# Editing a minibinder against a Pseudomonas zinc-finger protein

The target is a transcription factor zinc-finger domain-containing protein from Pseudomonas.

Target sequence: MACLICGATAIELLSAGHFVEMDCPECGYYGIPKELVDEISIREQKLHVERTRAYLAMRAENKQSPWITPVDINIHQLFVITPV

Starting binder sequence: SPRRMERYLYSFIAAKRPEDREEILREVERNGFGRFRPYVEELYRRYRRGDLEGVREFVREILRRVEES

All structures and outcomes described here are computed predictions, and none comes from an experiment.

## 1. p.Leu52Tyr and p.Glu53Phe

What do two aromatic side chains do in the binder's fourth helix? In the starting design, our first reference, Leu52 rests against target Asn74 and Ile75, while Glu53 only grazes Ile75.

The mutant is predicted to bind better and becomes the reference. Tyr52 keeps both partners, and Phe53 settles against target Ile75. The rings may cover this nonpolar side chain more fully, but this mutant cannot separate their contributions.

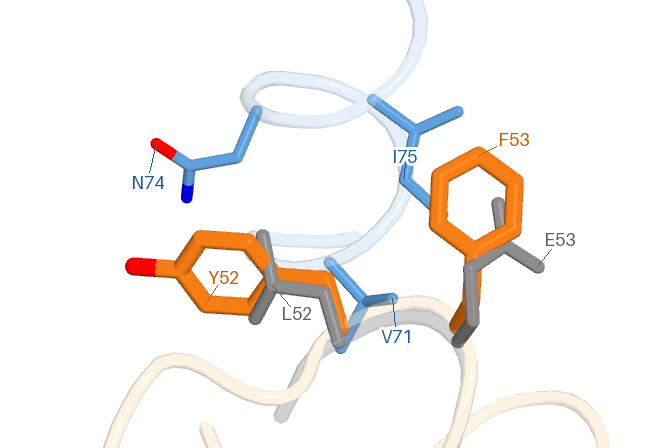
Edits p.Leu52Tyr and p.Glu53Phe beside target Val71, Asn74 and Ile75, with old side chains gray, new ones orange and target residues blue. These views use one predicted model apiece and draw its polar contacts as dashes; some don't hold up in repeat predictions, and the text doesn't count them.

## 2. p.Tyr8Phe

Does the hydroxyl of binder Tyr8 matter? In the reference, this first-helix residue has no lasting contact with the target.

Predicted affinity is about the same, and Tyr8 stays. Phenylalanine also finds no steady partner, which probably explains the indifference.

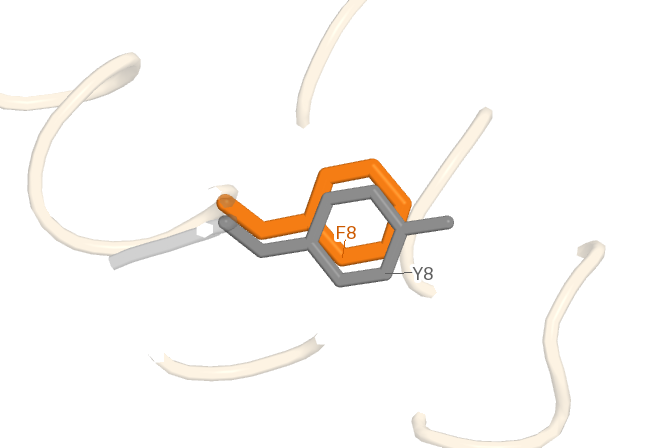
Edit p.Tyr8Phe, with no target residue near enough to draw.

## 3. p.Arg56Met

What happens when methionine replaces binder Arg56, which lies against target Val71 and Ile75 from the fourth helix?

The edit is computed to be unfavorable and is dropped. Met56 touches the same two residues, so the packing partners do not explain the loss. With target Asp72 nearby, a positive charge may be useful here.

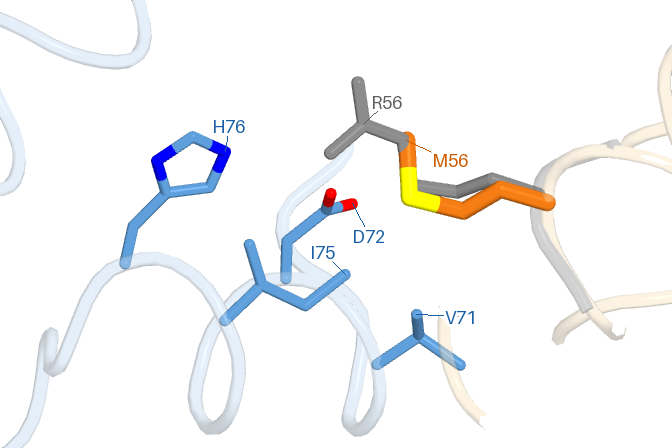
Edit p.Arg56Met near target Val71, Asp72, Ile75 and His76.

## 4. p.Tyr52Ile

How does isoleucine compare with binder Tyr52, which covers target Asn74 and Ile75?

Predicted affinity is lower, so the reference keeps tyrosine. Ile52 retains both partners and adds target Val71, but binder Arg56 no longer rests on Val71, nor binder Lys16 on target Glu39. A broad ring seems to suit this patch better than a branched aliphatic chain, even one with an extra partner.

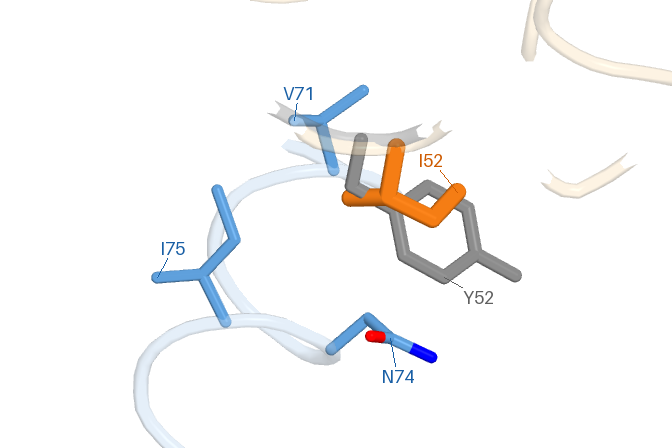
Edit p.Tyr52Ile beside target Val71, Asn74 and Ile75.

## 5. p.Ala14Met

What does a longer side chain do at binder Ala14, a first-helix residue nestled against target Pro33 and Pro70?

This mutant is predicted to bind far worse and is set aside. It cannot be placed reliably on the target, so its contacts are unknown. The two rigid prolines probably leave room for little more than a methyl group.

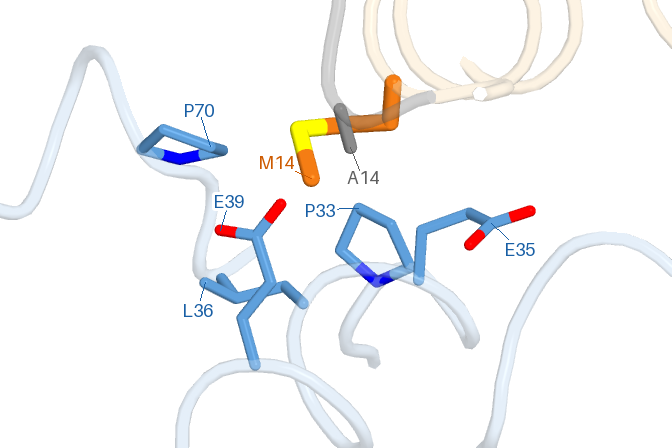
Edit p.Ala14Met among target Pro33, Glu35, Leu36, Glu39 and Pro70.

## 6. p.Phe53Glu

What if binder Phe53, which leans on target Ile75, returns to the original glutamate?

The edit is computed to be roughly neutral, and Phe53 remains in the reference. Glu53 also lies against target Ile75. Since this reversal leaves Tyr52 as the only change from the start, the first mutant's gain probably comes mainly from the tyrosine.

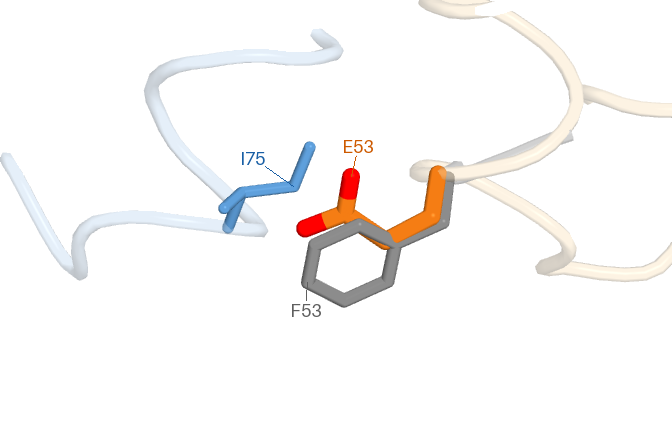
Edit p.Phe53Glu next to target Ile75.

## 7. p.Ile13Arg and p.Glu27Arg

How do two new arginines fare at the interface? Binder Ile13, in the first helix, touches target Pro70 and Val71. Binder Glu27, in the second, rests on target His18 and hydrogen bonds to it.

Predicted affinity is far lower, and neither edit is kept. No dependable binding arrangement emerges. Arg13 may force a charge onto a nonpolar patch, while Arg27 removes a hydrogen-bond acceptor; either or both could be responsible.

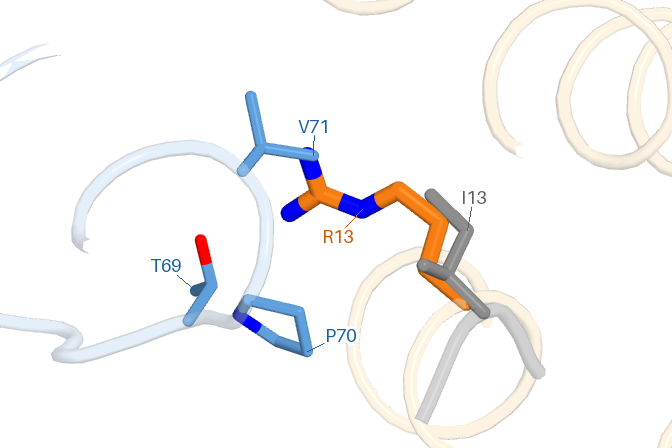
Edit p.Ile13Arg overlaid on the reference pose, with target Thr69, Pro70 and Val71.

## 8. p.Glu27Asn

What follows when binder Glu27, the hydrogen-bond partner of target His18, alone becomes a shorter, neutral asparagine?

The mutant is predicted to bind worse, so Glu27 stays. Asn27 has no steady contact with the target. Although asparagine can form hydrogen bonds, it probably lacks the reach or the charge to hold this histidine.

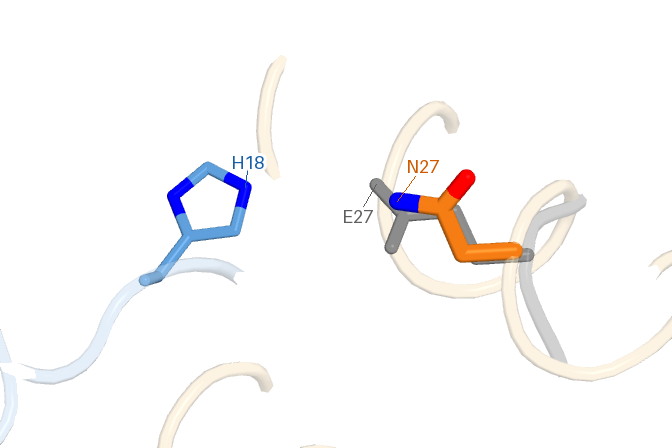
Edit p.Glu27Asn with target His18.

## 9. p.Glu6Arg

What does reversing the charge of binder Glu6 do? This first-helix residue forms a salt bridge with target Arg59, hydrogen bonds to target Ser65 and lies against target Trp67.

The reversal is computed to be strongly unfavorable and is discarded. The binder's placement becomes uncertain. A likely cause is that an attractive pair of charges gives way to two arginines that repel each other.

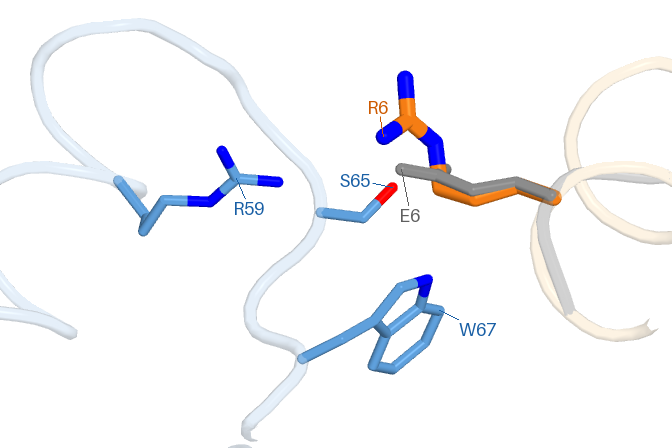
Edit p.Glu6Arg overlaid on the reference pose, with target Arg59, Ser65 and Trp67.

## 10. p.Asp20Ser

How does serine fare in place of binder Asp20, a second-helix residue close to the similarly charged target Glu35?

Predicted affinity is higher, and this mutant becomes the reference. Ser20 hydrogen bonds to target Glu35. The gain plausibly has two sources: repulsion between carboxylates disappears, and a hydroxyl gives the target's acid a donor.

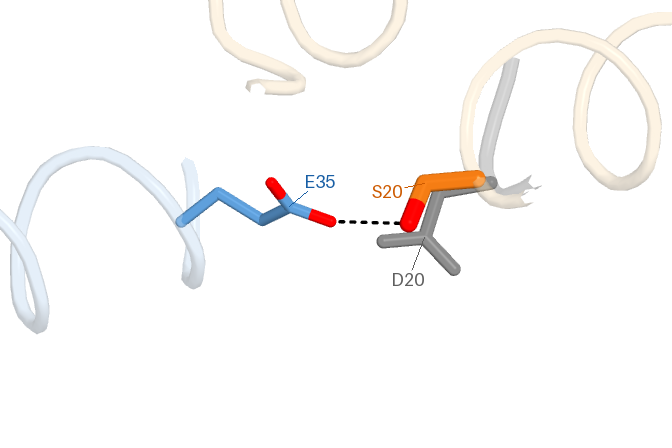
Edit p.Asp20Ser beside target Glu35.

## 11. p.Arg4Leu

What happens when binder Arg4, early in the first helix and without a steady target partner, becomes leucine?

The edit is computed to be favorable and joins the reference. Leu4 rests on target Ala16, and binder Tyr8 gains contact with target Gly17. Binder Ser11 trades its packing against target His18 for hydrogen bonds to the backbone of Gly17 and His18. The new nonpolar contact may help seat the helix along this target loop.

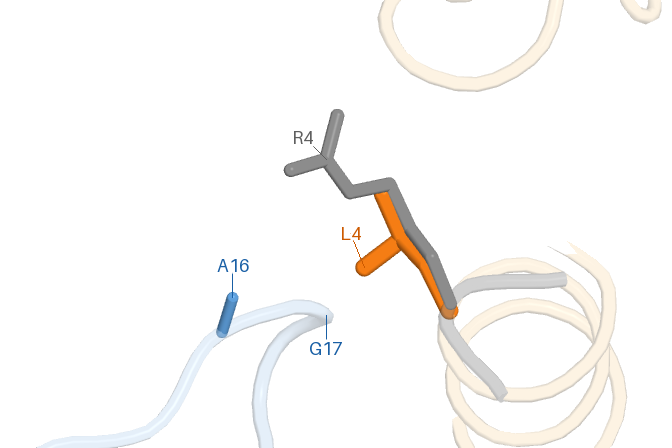
Edit p.Arg4Leu beside target Ala16 and Gly17.

## 12. p.Ser11Met and p.Ala14Ile

What comes of enlarging two small first-helix residues together? Binder Ser11 bonds to the backbone of target Gly17 and His18, and binder Ala14 meets target Pro33 and Pro70.

The mutant is predicted to bind far worse, leaving the reference unchanged. Its position on the target is unresolved. Crowding at position 14 would agree with p.Ala14Met, but Met11 also adds bulk and removes a hydroxyl, so the blame cannot be assigned.

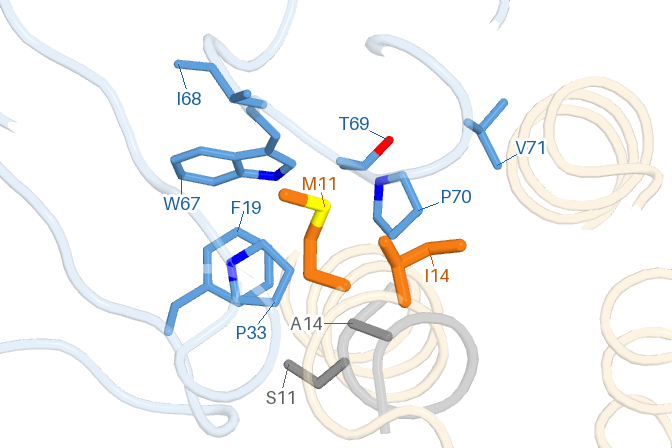
Edits p.Ser11Met and p.Ala14Ile overlaid on the reference pose, with target residues including Phe19, Pro33, Trp67 and Pro70.

## 13. p.Ser11Ala

How much do binder Ser11's hydrogen bonds to the backbone of target Gly17 and His18 contribute?

With alanine, predicted affinity is essentially unchanged, and the reference keeps serine. Ala11 only brushes target Gly17, His18, Phe19 and Pro33. The bonds apparently bring little net benefit, perhaps because they replace similar bonds to water.

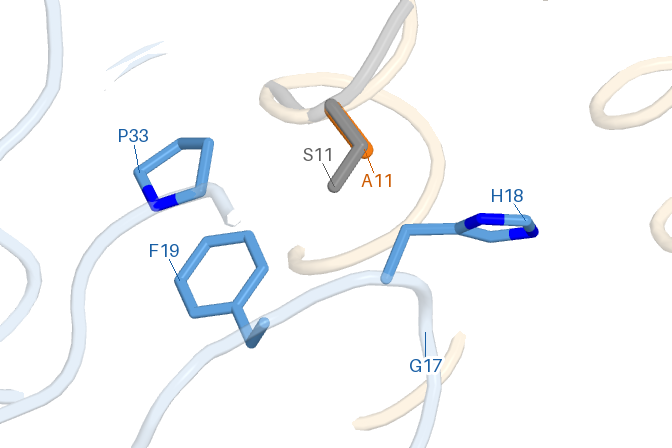
Edit p.Ser11Ala among target Gly17, His18, Phe19 and Pro33.

## 14. p.Glu68Ala

What is the effect of alanine at binder Glu68, which sits at the far end of the fourth helix with no persistent target contact?

The edit is computed to be strongly unfavorable and is not kept. The mutant has no trustworthy placement, and the contacts do not explain why.

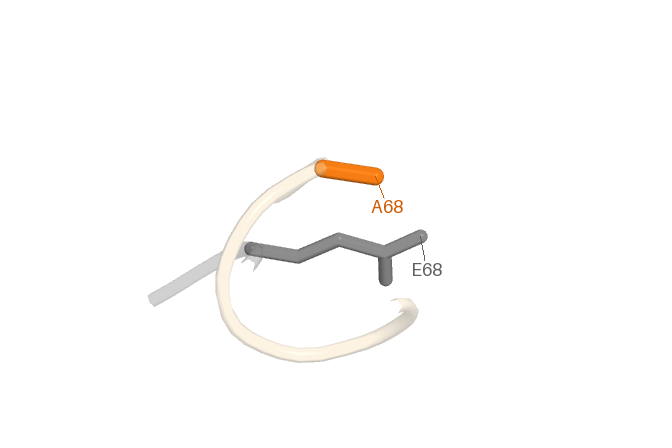
Edit p.Glu68Ala overlaid on the reference pose, with no target residue near enough to draw.

## 15. p.Tyr8Phe, p.Ser11Ala and p.Glu29Arg

How do two earlier edits behave alongside a charge reversal in the second helix? Binder Tyr8 now lies against target Gly17 and His18, binder Ser11 bonds to their backbone, and binder Glu29 has no regular target partner.

Predicted affinity is far lower, and all three edits are dropped. The modelled complex is too uncertain to show contacts. Arg29 could be responsible, as could losing both hydroxyls at once. The neutral result for p.Tyr8Phe may also no longer apply, because it comes from a reference in which Tyr8 has no steady contact.

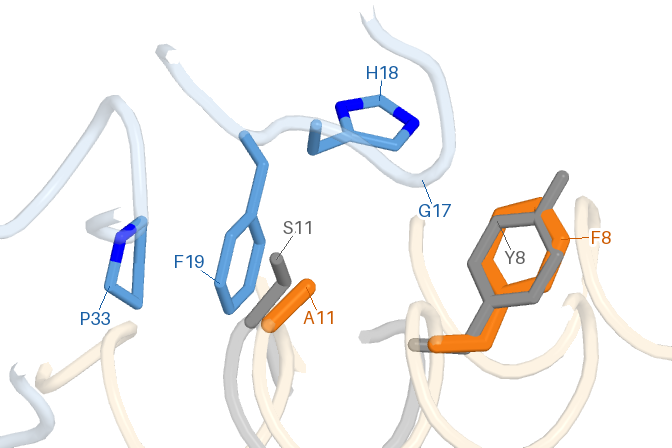
Edits p.Ser11Ala and p.Tyr8Phe overlaid on the reference pose, with target Gly17, His18, Phe19 and Pro33.

## 16. p.Arg37Val, p.Glu41Arg and p.Arg56Lys

What do two third-helix edits do together with lysine at position 56? Binder Arg37 and Glu41 lack steady target contacts. Binder Arg56 lies on target Val71 and Ile75, close to the like charge of target Arg59.

This mutant is predicted to bind better and becomes the reference. Lys56 keeps those neighbors, including Arg59, and adds a salt bridge with target Asp72. Target Val71 gains contact with binder Tyr52 and loses it with binder Tyr10. Since Val37 and Arg41 find no steady partners, the salt bridge is a plausible explanation, though no mutant isolates it.

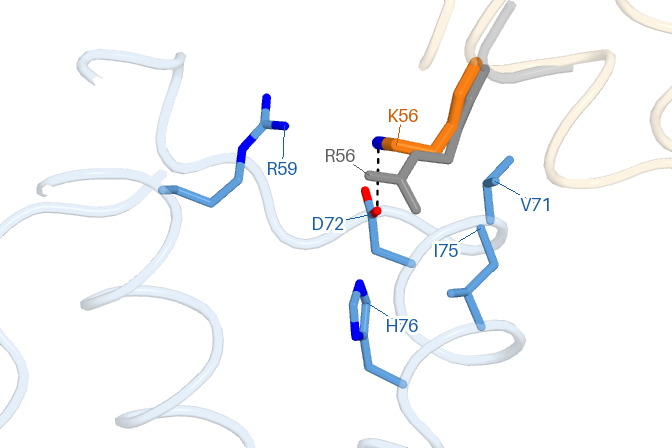
Edit p.Arg56Lys among target Arg59, Val71, Asp72, Ile75 and His76.

## 17. p.Ile13Ser and p.Lys16His

What happens with serine in the binder's first helix and histidine in the loop after it? Ile13 touches target Pro70 and Val71. Lys16 has a backbone hydrogen bond to target Glu35 and lies along target Glu39, forming a salt bridge with it.

The pair is computed to be strongly unfavorable and is rejected. Ser13 has no lasting target contact, while His16 stays against target Glu39 with a hydrogen bond in place of the salt bridge and loses the bond to Glu35. Binder Glu23 gains contact with target His18, but binder Arg7 loses its bond to the backbone of target Ala16. Lost nonpolar packing and weaker charge pairing may both contribute.

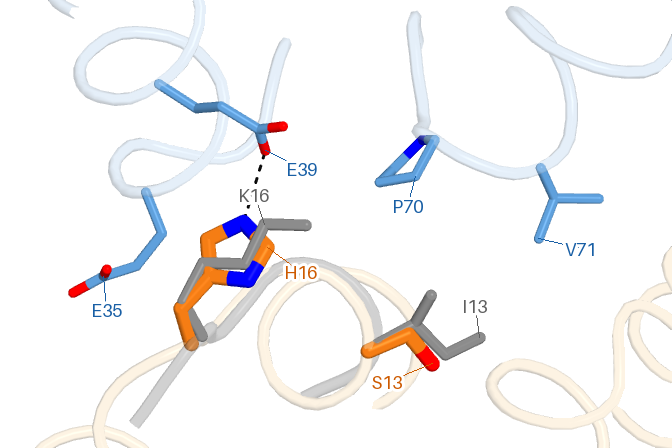
Edits p.Lys16His and p.Ile13Ser with target Glu35, Glu39, Pro70 and Val71.

## What this target wants from a binder

The best design is mutant 16, which is predicted to bind far better than the start. It carries p.Arg4Leu, p.Asp20Ser, p.Arg37Val, p.Glu41Arg, p.Leu52Tyr, p.Glu53Phe and p.Arg56Lys.

Final binder sequence: SPRLMERYLYSFIAAKRPESREEILREVERNGFGRFVPYVRELYRRYRRGDYFGVKEFVREILRRVEES

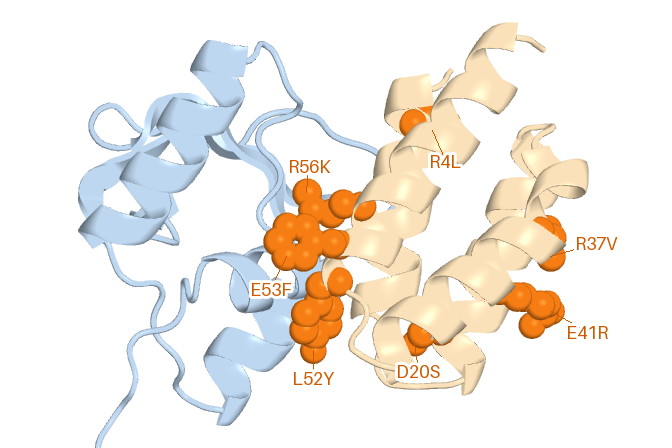
The whole final complex, with the target pale blue, the binder pale orange and side chains that differ from the start as orange spheres.

The predictions favor nonpolar cover for target Pro70, Val71 and Ile75, supplied by binder Ile13, Tyr47, Tyr52 and Val55. Position 52 does best with tyrosine among the residues tried, whereas 53 accepts phenylalanine or glutamate. Along the target's stretch from Ala16 to Phe19, they favor leucine at binder position 4 and accept a small serine or alanine at 11. Binder Arg7, Tyr8 and Tyr10 also line this stretch, and Arg7 pairs with target Glu21.

Around these patches, the predictions favor matched polar partners: binder Glu6 for target Arg59, binder Ser20 for target Glu35, and binder Glu27 for target His18. Lysines at binder positions 16 and 56 appear to suit target Glu39 and Asp72, though that evidence comes largely from combined edits.

They disfavor bulk at binder position 14, a positive charge at 6, an acid at 20, a short neutral side chain at 27, loss of the charge at 56 and, for unclear reasons, alanine at 68. Polar replacements for Ile13 also look risky, although neither is tested alone.